A glutamate on an acidic helix stands out in this site on the ribonuclease VapC from Gammaproteobacteria, where it meets both CDR1 and CDR2 of the starting nanobody (VHH). Every structure and binding effect described here is a computational prediction, not a measurement.

Target sequence: MILLDTHAWVRWLHPEISGKLPERLRSWLEAVDEPLAVSVISALEVAQLVKKGTLTLPLSLPDWFDAALTESAIECLALTPGLLHASTLLPDIHKDPADRIIIATAQARNARLVTVDETIQTYPDLRTVWSL

Starting nanobody: EVQLVESGGGQVETGGSLRLSCQASGSIASILMVAWFRQRPGKEREFVATIFNSPGRTTYGSSVKGRFTISRDNAKSTVYLQMNSLKPEDTAVYYCYAMSRGGSSWGQGTQVTVSS

Backbone model:
Amino acid sequence: MILLDTHAWVRWLHPEISGKLPERLRSWLEAVDEPLAVSVISALEVAQLVKKGTLTLPLSLPDWFDAALTESAIECLALTPGLLHASTLLPDIHKDPADRIIIATAQARNARLVTVDETIQTYPDLRTVWSL
Amino acid sequence: EVQLVESGGGQVETGGSLRLSCQASGSIASILMVAWFRQRPGKEREFVATIFNSPGRTTYGSSVKGRFTISRDNAKSTVYLQMNSLKPEDTAVYYCYAMSRGGSSWGQGTQVTVSS
């Protein structure tokens, strides 16, 4: 399983808005024969960015979610109380609750996490992808 | 990549009809949805209509609902916007947009002018 962080998910779909992914990473994502997923917490982060005006999307948010999840065949992973608890037990390397939930999700699913964040990349028991 | 080419714009009188076409080429298998936007003089670009890859799902802007119809011909890799009961406020440059895995694309636009 390949888990996209919120930033990688938006950049892959909207390089014109959020900047391009590195070319080798983009080509690798197009070619992988593994399920692609995001956490539902990434949907919350996108909604918050749109509300703040820091992210402007060309579609209404409901239509964007349909395109970015259902039509793109990206699985939207639900939260559980056990997963949320696990996120609080992570080392205090990264403070953001949403990023901690994404990290815990990747660990629980034995997924590779696509992230540019060098702080997240230092977590134990976490496989990350950025520099191919 | 996906390239989009719009056509079918022109001049028409109030109450008339036009059909816009958006032909897609390149990596068309990666397209997730196609939409029409318009930019009226002195205004920001605004949403008109969307057609999703999933069967039968379309959405419309409130100002065009009931007058405009978006449709698709997969054999021609073409999306249509049928515009009926045109009004002077429909005068705009109409842009085709495709959201795709790995990126998004805009067409160059086609002018629609609705005279009184």

Numbering runs sequentially along each chain rather than by an antibody scheme. That glutamate is target E71, on a helix with D63, W64, D66, A67, A68, T70 and S72. The target also presents the loop residues P58 and L59 and a stretch from W12 to E16. Each step mutates the parent sequence, the best nanobody so far, and only improvements carry forward.

Taken on its own, the pair L32V/T50W appears to strongly disfavor predicted binding. In CDR1, valine keeps the leucine's packing against target E71 and S72 and adds A67. In CDR2, tryptophan rests on target L59, which threonine only grazed. Nearby, however, binder F52 leaves target D63, and binder N53 and S54 lose hydrogen bonds to target E71. The bulky indole may displace CDR2, though this step does not separate the mutations.

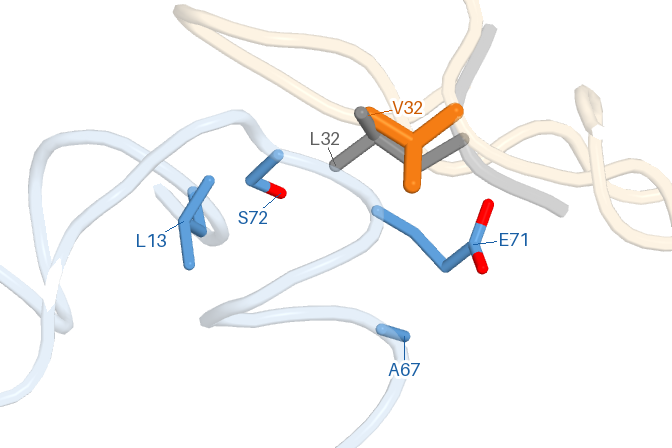
L32V is shown with target L13, A67, E71 and S72, with the old side chain gray, the new one orange and the target residues blue. Only one of the repeated predictions is pictured each time, with dashes for its possible hydrogen bonds; the discussion ignores those that don't recur across predictions.

The N53I variant is assessed next, and its modelled binding is far weaker than that of the parent sequence. In the parent, this CDR2 asparagine hydrogen-bonds through its backbone to target E71. The variant cannot be placed reliably, so its contacts are unknown. Asparagine adopts backbone shapes that suit the β-branched isoleucine poorly, so a distorted loop is one possible cause.

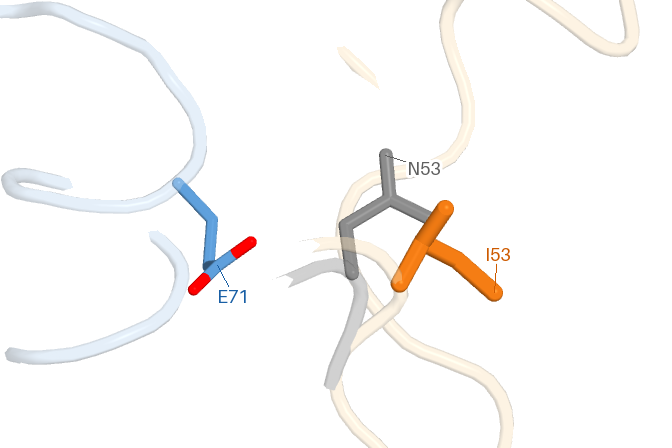
N53I is laid onto the parent's pose beside target E71.

The P55R variant is expected to leave the nanobody better able to bind the target, and it becomes the parent sequence. The CDR2 proline has no lasting target contact, and arginine only brushes target E71, so direct contacts explain little. Removing the proline may relax the loop, or a positive charge may suit the acidic helix.

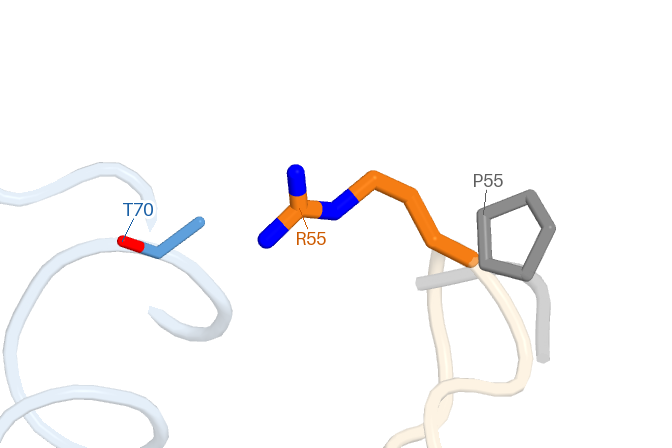
P55R is shown with target T70.

Predicted binding after S100T is unchanged, tentatively, and the serine stays. Either side chain at this CDR3 position merely skims target L13, so the added methyl group seems to find nothing useful to fill.

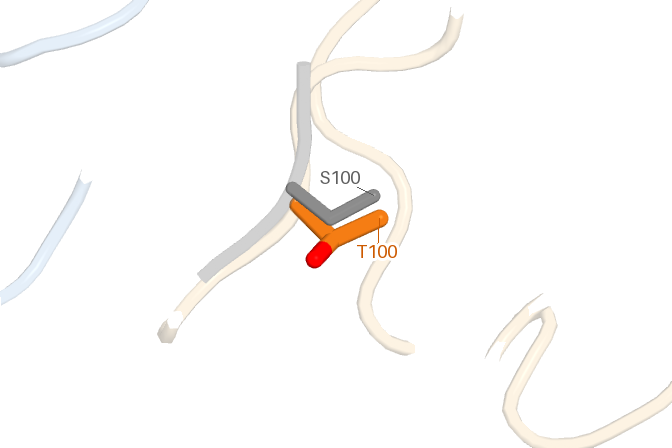
S100T is shown with no target residue near enough to draw.

Applied to this binder, L32V/R101Y is predicted to be highly detrimental to binding. The CDR1 valine again adds target A67 to its contacts. Binder R101 in CDR3 only grazes target W12 and L13 in this parent, whereas tyrosine lies against W12 and S72 and hydrogen-bonds to the S72 backbone. Binder S104 also gains a hydrogen bond to the backbone of target L13. These richer contacts do not explain the loss. L32V is a suspect because both pairs containing it fare badly, but it has not been tested alone.

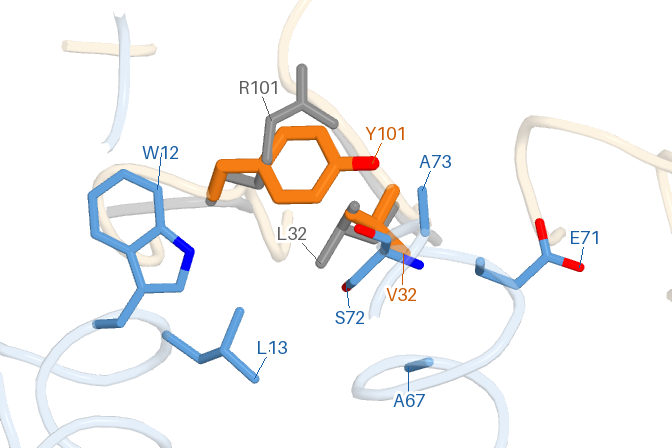
L32V/R101Y is shown with target W12, L13, A67, E71 and S72.

With the parent sequence as the baseline, S54G/R55M keeps computed affinity about level and is not adopted. In CDR2, glycine preserves the backbone hydrogen bond to target E71 but gives up the one from the serine hydroxyl, and methionine loses the arginine's faint touch on E71. Neither the hydroxyl nor the charge seems essential here, which points toward proline removal as the benefit of P55R.

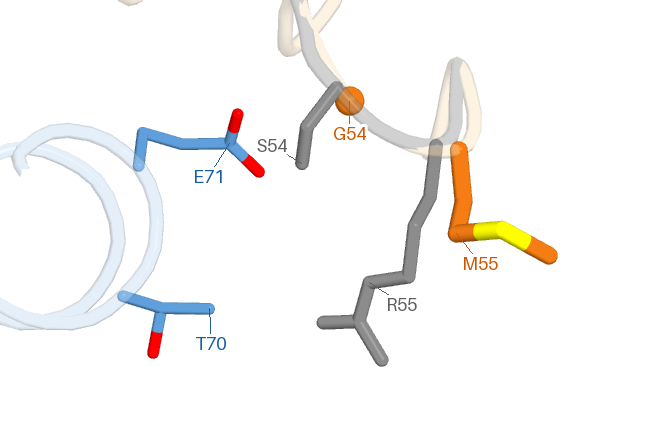
S54G/R55M is shown with target T70 and E71.

As a pair, the CDR3 mutations M99Y/R101I appear to disfavor modelled binding severely. Binder M99 nestles among target L13, H14, W64, A67 and A68, while binder R101 has only glancing contacts. No dependable pose emerges for the variant. A flexible methionine can follow the shape of this largely hydrophobic pocket where a rigid tyrosine ring may not fit, although the isoleucine could share the blame.

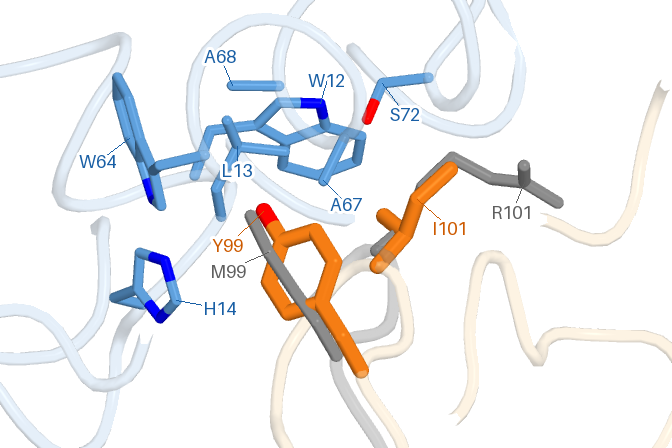
M99Y/R101I is shown with target W12, L13, H14, W64, A67, A68 and S72.

For the S54L/S104T variant, predicted binding is on par with that of the parent sequence, which is retained. In CDR2, leucine keeps the backbone hydrogen bond to target E71 and replaces the hydroxyl's bond with packing. In CDR3, threonine preserves the serine's hydrogen bond to target E16 and also leans against that residue, while binder R101 settles onto target W12. Both substitutions keep a polar link to their partner, which may be why they are tolerated.

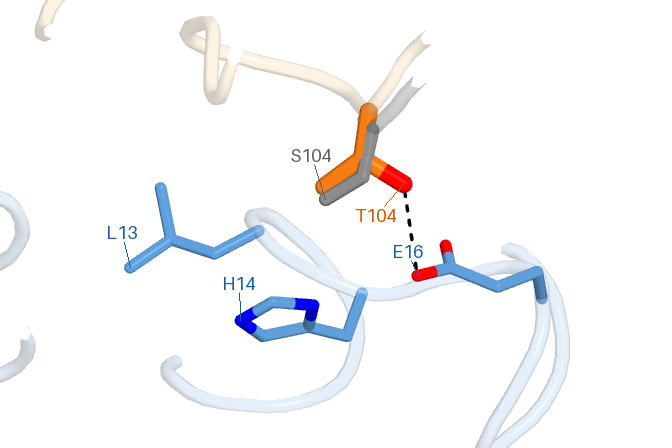
S104T is shown with target L13, H14 and E16.

The S104L variant is expected to leave the nanobody less able to bind. Leucine spreads over target H14, E16 and P58, and binder R101 again meets target W12, but the hydrogen bond to target E16 disappears. Together with the threonine result, this suggests that a small hydroxyl side chain suits the carboxylate better than extra hydrophobic surface does.

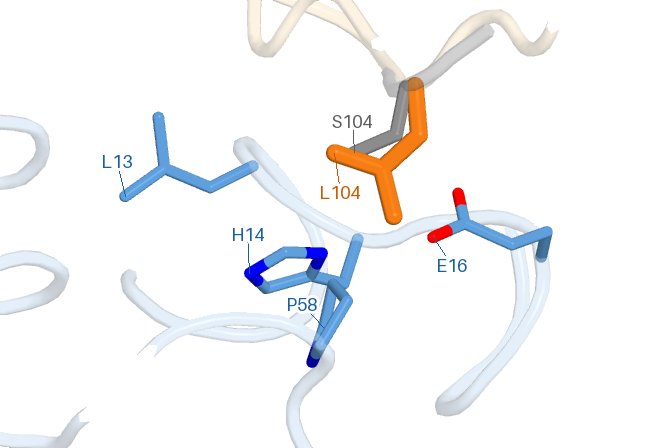
S104L is shown with target L13, H14, E16 and P58.

Computed binding after F52V is reduced, tentatively. The CDR2 phenylalanine lies along target D63, D66, A67 and E71, whereas valine reaches only E71. Binder M33 gains contact with target A67, and binder R55 gains a salt bridge to target D66 and packing against T70. These additions apparently cannot make up for a side chain too short to span the helix face.

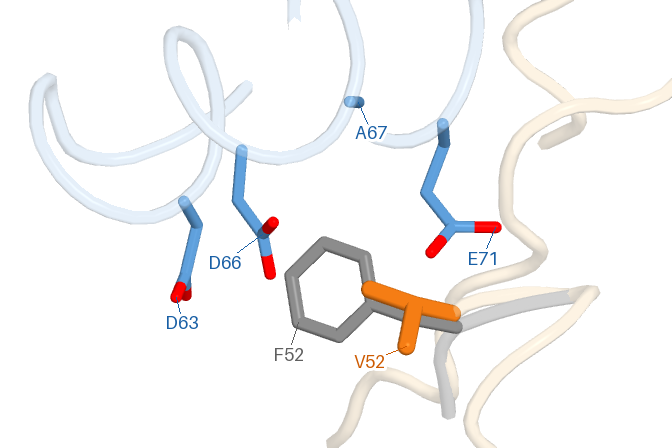
F52V is shown with target D63, D66, A67 and E71.

Applied at the same position, F52M is predicted to be beneficial for binding, and it joins P55R in the parent sequence. Methionine retains the phenylalanine's contacts with target D63, D66, A67 and E71, while binder M33 and R55 make the same gains seen with valine. Those gains alone therefore do not account for the improvement. A long, flexible, nonpolar side chain probably lets its neighbors approach while still covering the helix.

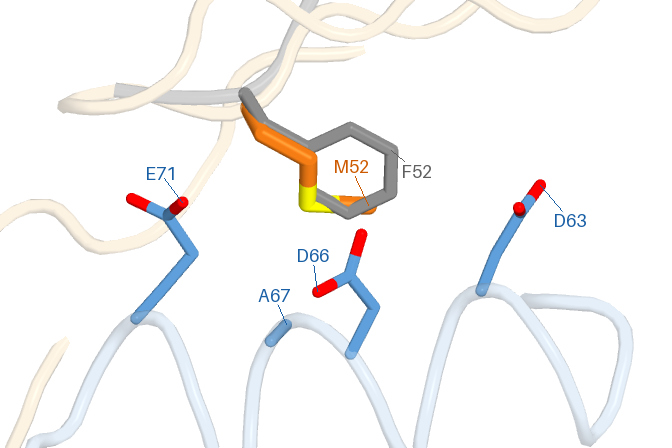
F52M is shown with target D63, D66, A67 and E71.

Against that new baseline, M33A/R101L raises predicted affinity, and both mutations carry forward. In CDR1, alanine scarcely reaches target L59 and A67, against which methionine had packed. In CDR3, leucine takes over the arginine's contact with target W12, offering the indole a nonpolar partner. Elsewhere, binder T50, Y97 and W106 gain packing against target D63, L59 and P58, respectively. Smaller side chains may let the surfaces seat more closely, but neither mutation can be credited alone.

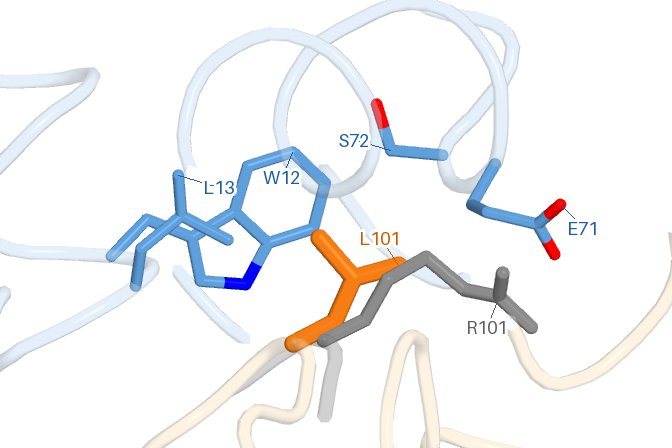
R101L is shown with target W12, L13, E71 and S72.

Taken on its own, R57K appears neutral for modelled binding, so the arginine stays. This CDR2 arginine forms salt bridges with target D63 and D66 and rests against D66. Lysine keeps just the D66 salt bridge, which suggests that a positive charge there matters more than the broader reach of the guanidinium group.

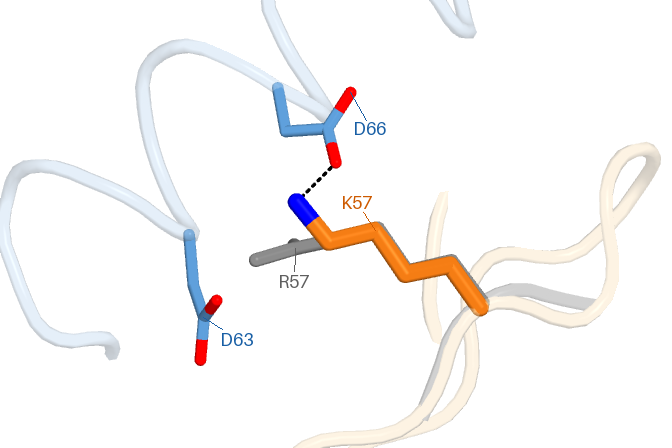
R57K is shown with target D63 and D66.

Assessed against the parent sequence, the M52N variant has weaker predicted binding. Asparagine hydrogen-bonds to target D66 and E71, but of the methionine's packing along the helix it keeps only E71. Binder R55 also loses its salt bridge to target D66, its contact with T70 and its backbone hydrogen bond to E71. Despite the acidic surroundings, nonpolar coverage seems worth more at this CDR2 position than new hydrogen bonds.

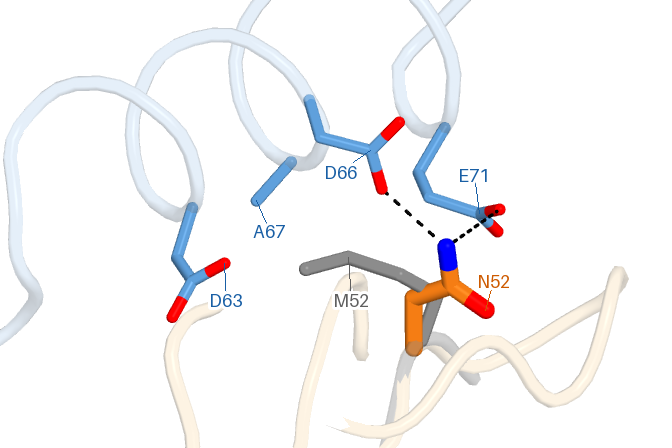
M52N is shown with target D63, D66, A67 and E71.

The S104Y variant is expected to make the nanobody a weaker binder. The CDR3 serine now hydrogen-bonds to target H14 and E16, whereas tyrosine simply lies against E16, and binder M99 loses contact with target H14. Tyrosine presumably holds its hydroxyl too far out to stand in for serine's, and like leucine it brings bulk that seems unhelpful here.

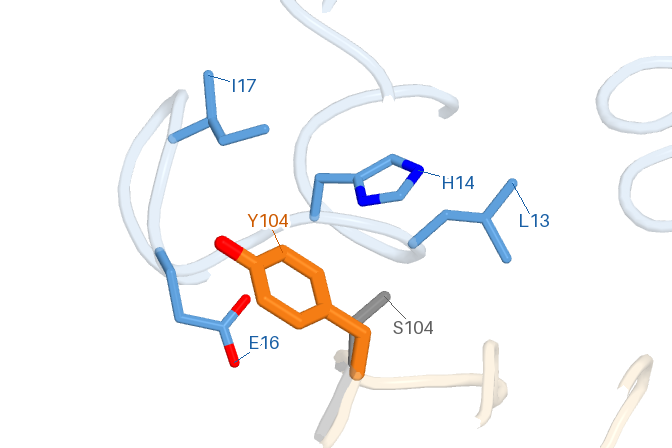
S104Y is shown with target L13, H14, E16 and I17.

Predicted binding after R57L/G103L is sharply reduced. In CDR2, leucine forfeits the salt bridges to target D63 and D66 and hardly reaches D66. In CDR3, the glycine lightly touches target W12, L13, P15 and E16, and its replacement skims only P15 and E16. Binder T50 gains a hydrogen bond to target D63, but binder M99 leaves target L13 and binder S104 loses its bonds to target H14 and E16. Lost charge pairing and a displaced CDR3 are both plausible causes.

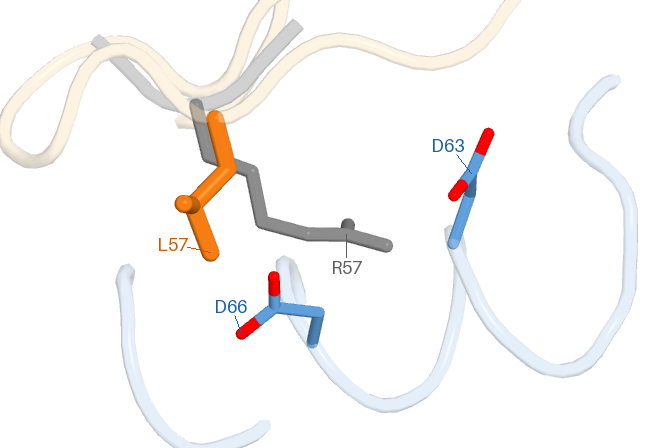
R57L is shown with target D63 and D66.

Applied to this binder, T59M/Y97I is predicted to be very damaging to binding. Binder T59 in CDR2 sits against target D63 and hydrogen-bonds to it, while binder Y97 in CDR3 covers target P58 and L59. The variant's placement is too uncertain to give new contacts. Methionine lacks the hydroxyl and isoleucine lacks the broad ring, so either mutation, or both, could be responsible.

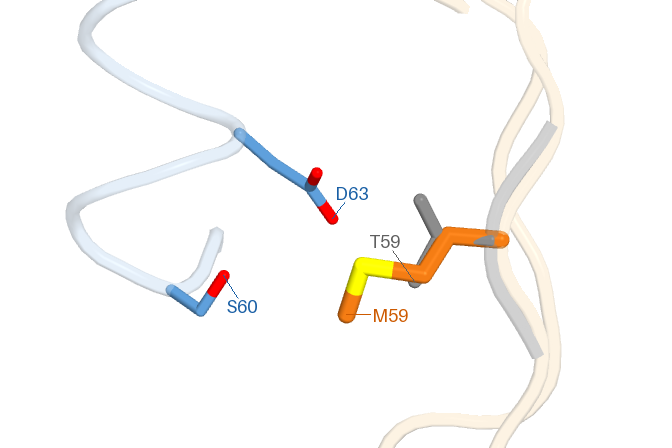
T59M is laid onto the parent's pose beside target S60 and D63.

With the parent sequence as the baseline, R55S leaves computed affinity about the same and is not adopted. The CDR2 arginine by now forms salt bridges with target D66 and E71, hydrogen-bonds to the D66 backbone and lies against T70 and E71. Serine keeps the backbone hydrogen bond to target E71 and adds one from its hydroxyl, while binder S54 loses its own side-chain bond to that glutamate. The arginine's extensive network thus looks replaceable, again suggesting that the earlier gain comes from removing proline.

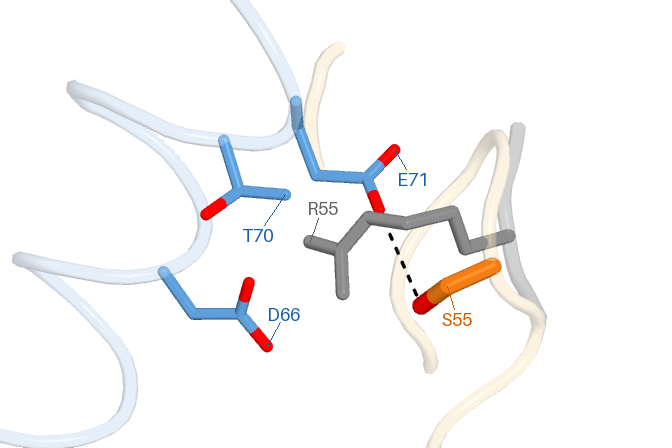
R55S is shown with target D66, T70 and E71.

The best design overall carries M33A/F52M/P55R/R101L. It is predicted to bind far better than the starting nanobody, and its interface is modelled with confidence.

Final sequence: EVQLVESGGGQVETGGSLRLSCQASGSIASILAVAWFRQRPGKEREFVATIMNSRGRTTYGSSVKGRFTISRDNAKSTVYLQMNSLKPEDTAVYYCYAMSLGGSSWGQGTQVTVSS

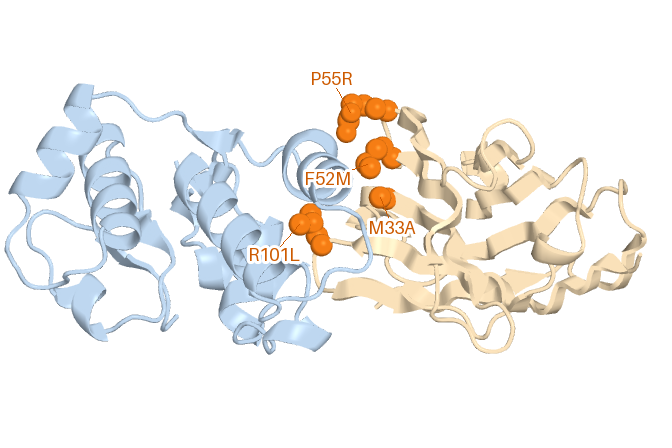
The whole final complex is shown with the target pale blue, the binder pale orange and the side chains that differ from the start as orange spheres.

The predictions favor a binder that covers the target's acidic helix with nonpolar side chains and places polar partners beside them. On the nanobody, this means a long hydrophobic residue at 52, with methionine ahead of phenylalanine, and arginine or lysine at 57 facing target D66. Binder positions 54 and 55 accept varied side chains while their backbones engage target E71. In CDR3, the favored design has M99 in the pocket around target L13 and W64, and a small hydroxyl residue at 104 for target H14 and E16. Alanine at binder position 33 is favored together with leucine at 101, which meets target W12, while binder F37, Y97 and W106 provide aromatic cover for the target loop around P58.

The predictions disfavor valine or asparagine at binder position 52, isoleucine at 53, proline at 55 and bulky residues at 104. Binder L32, T50, T59, Y97, M99 and G103 are also best left in place, although the evidence for each comes only from paired mutations.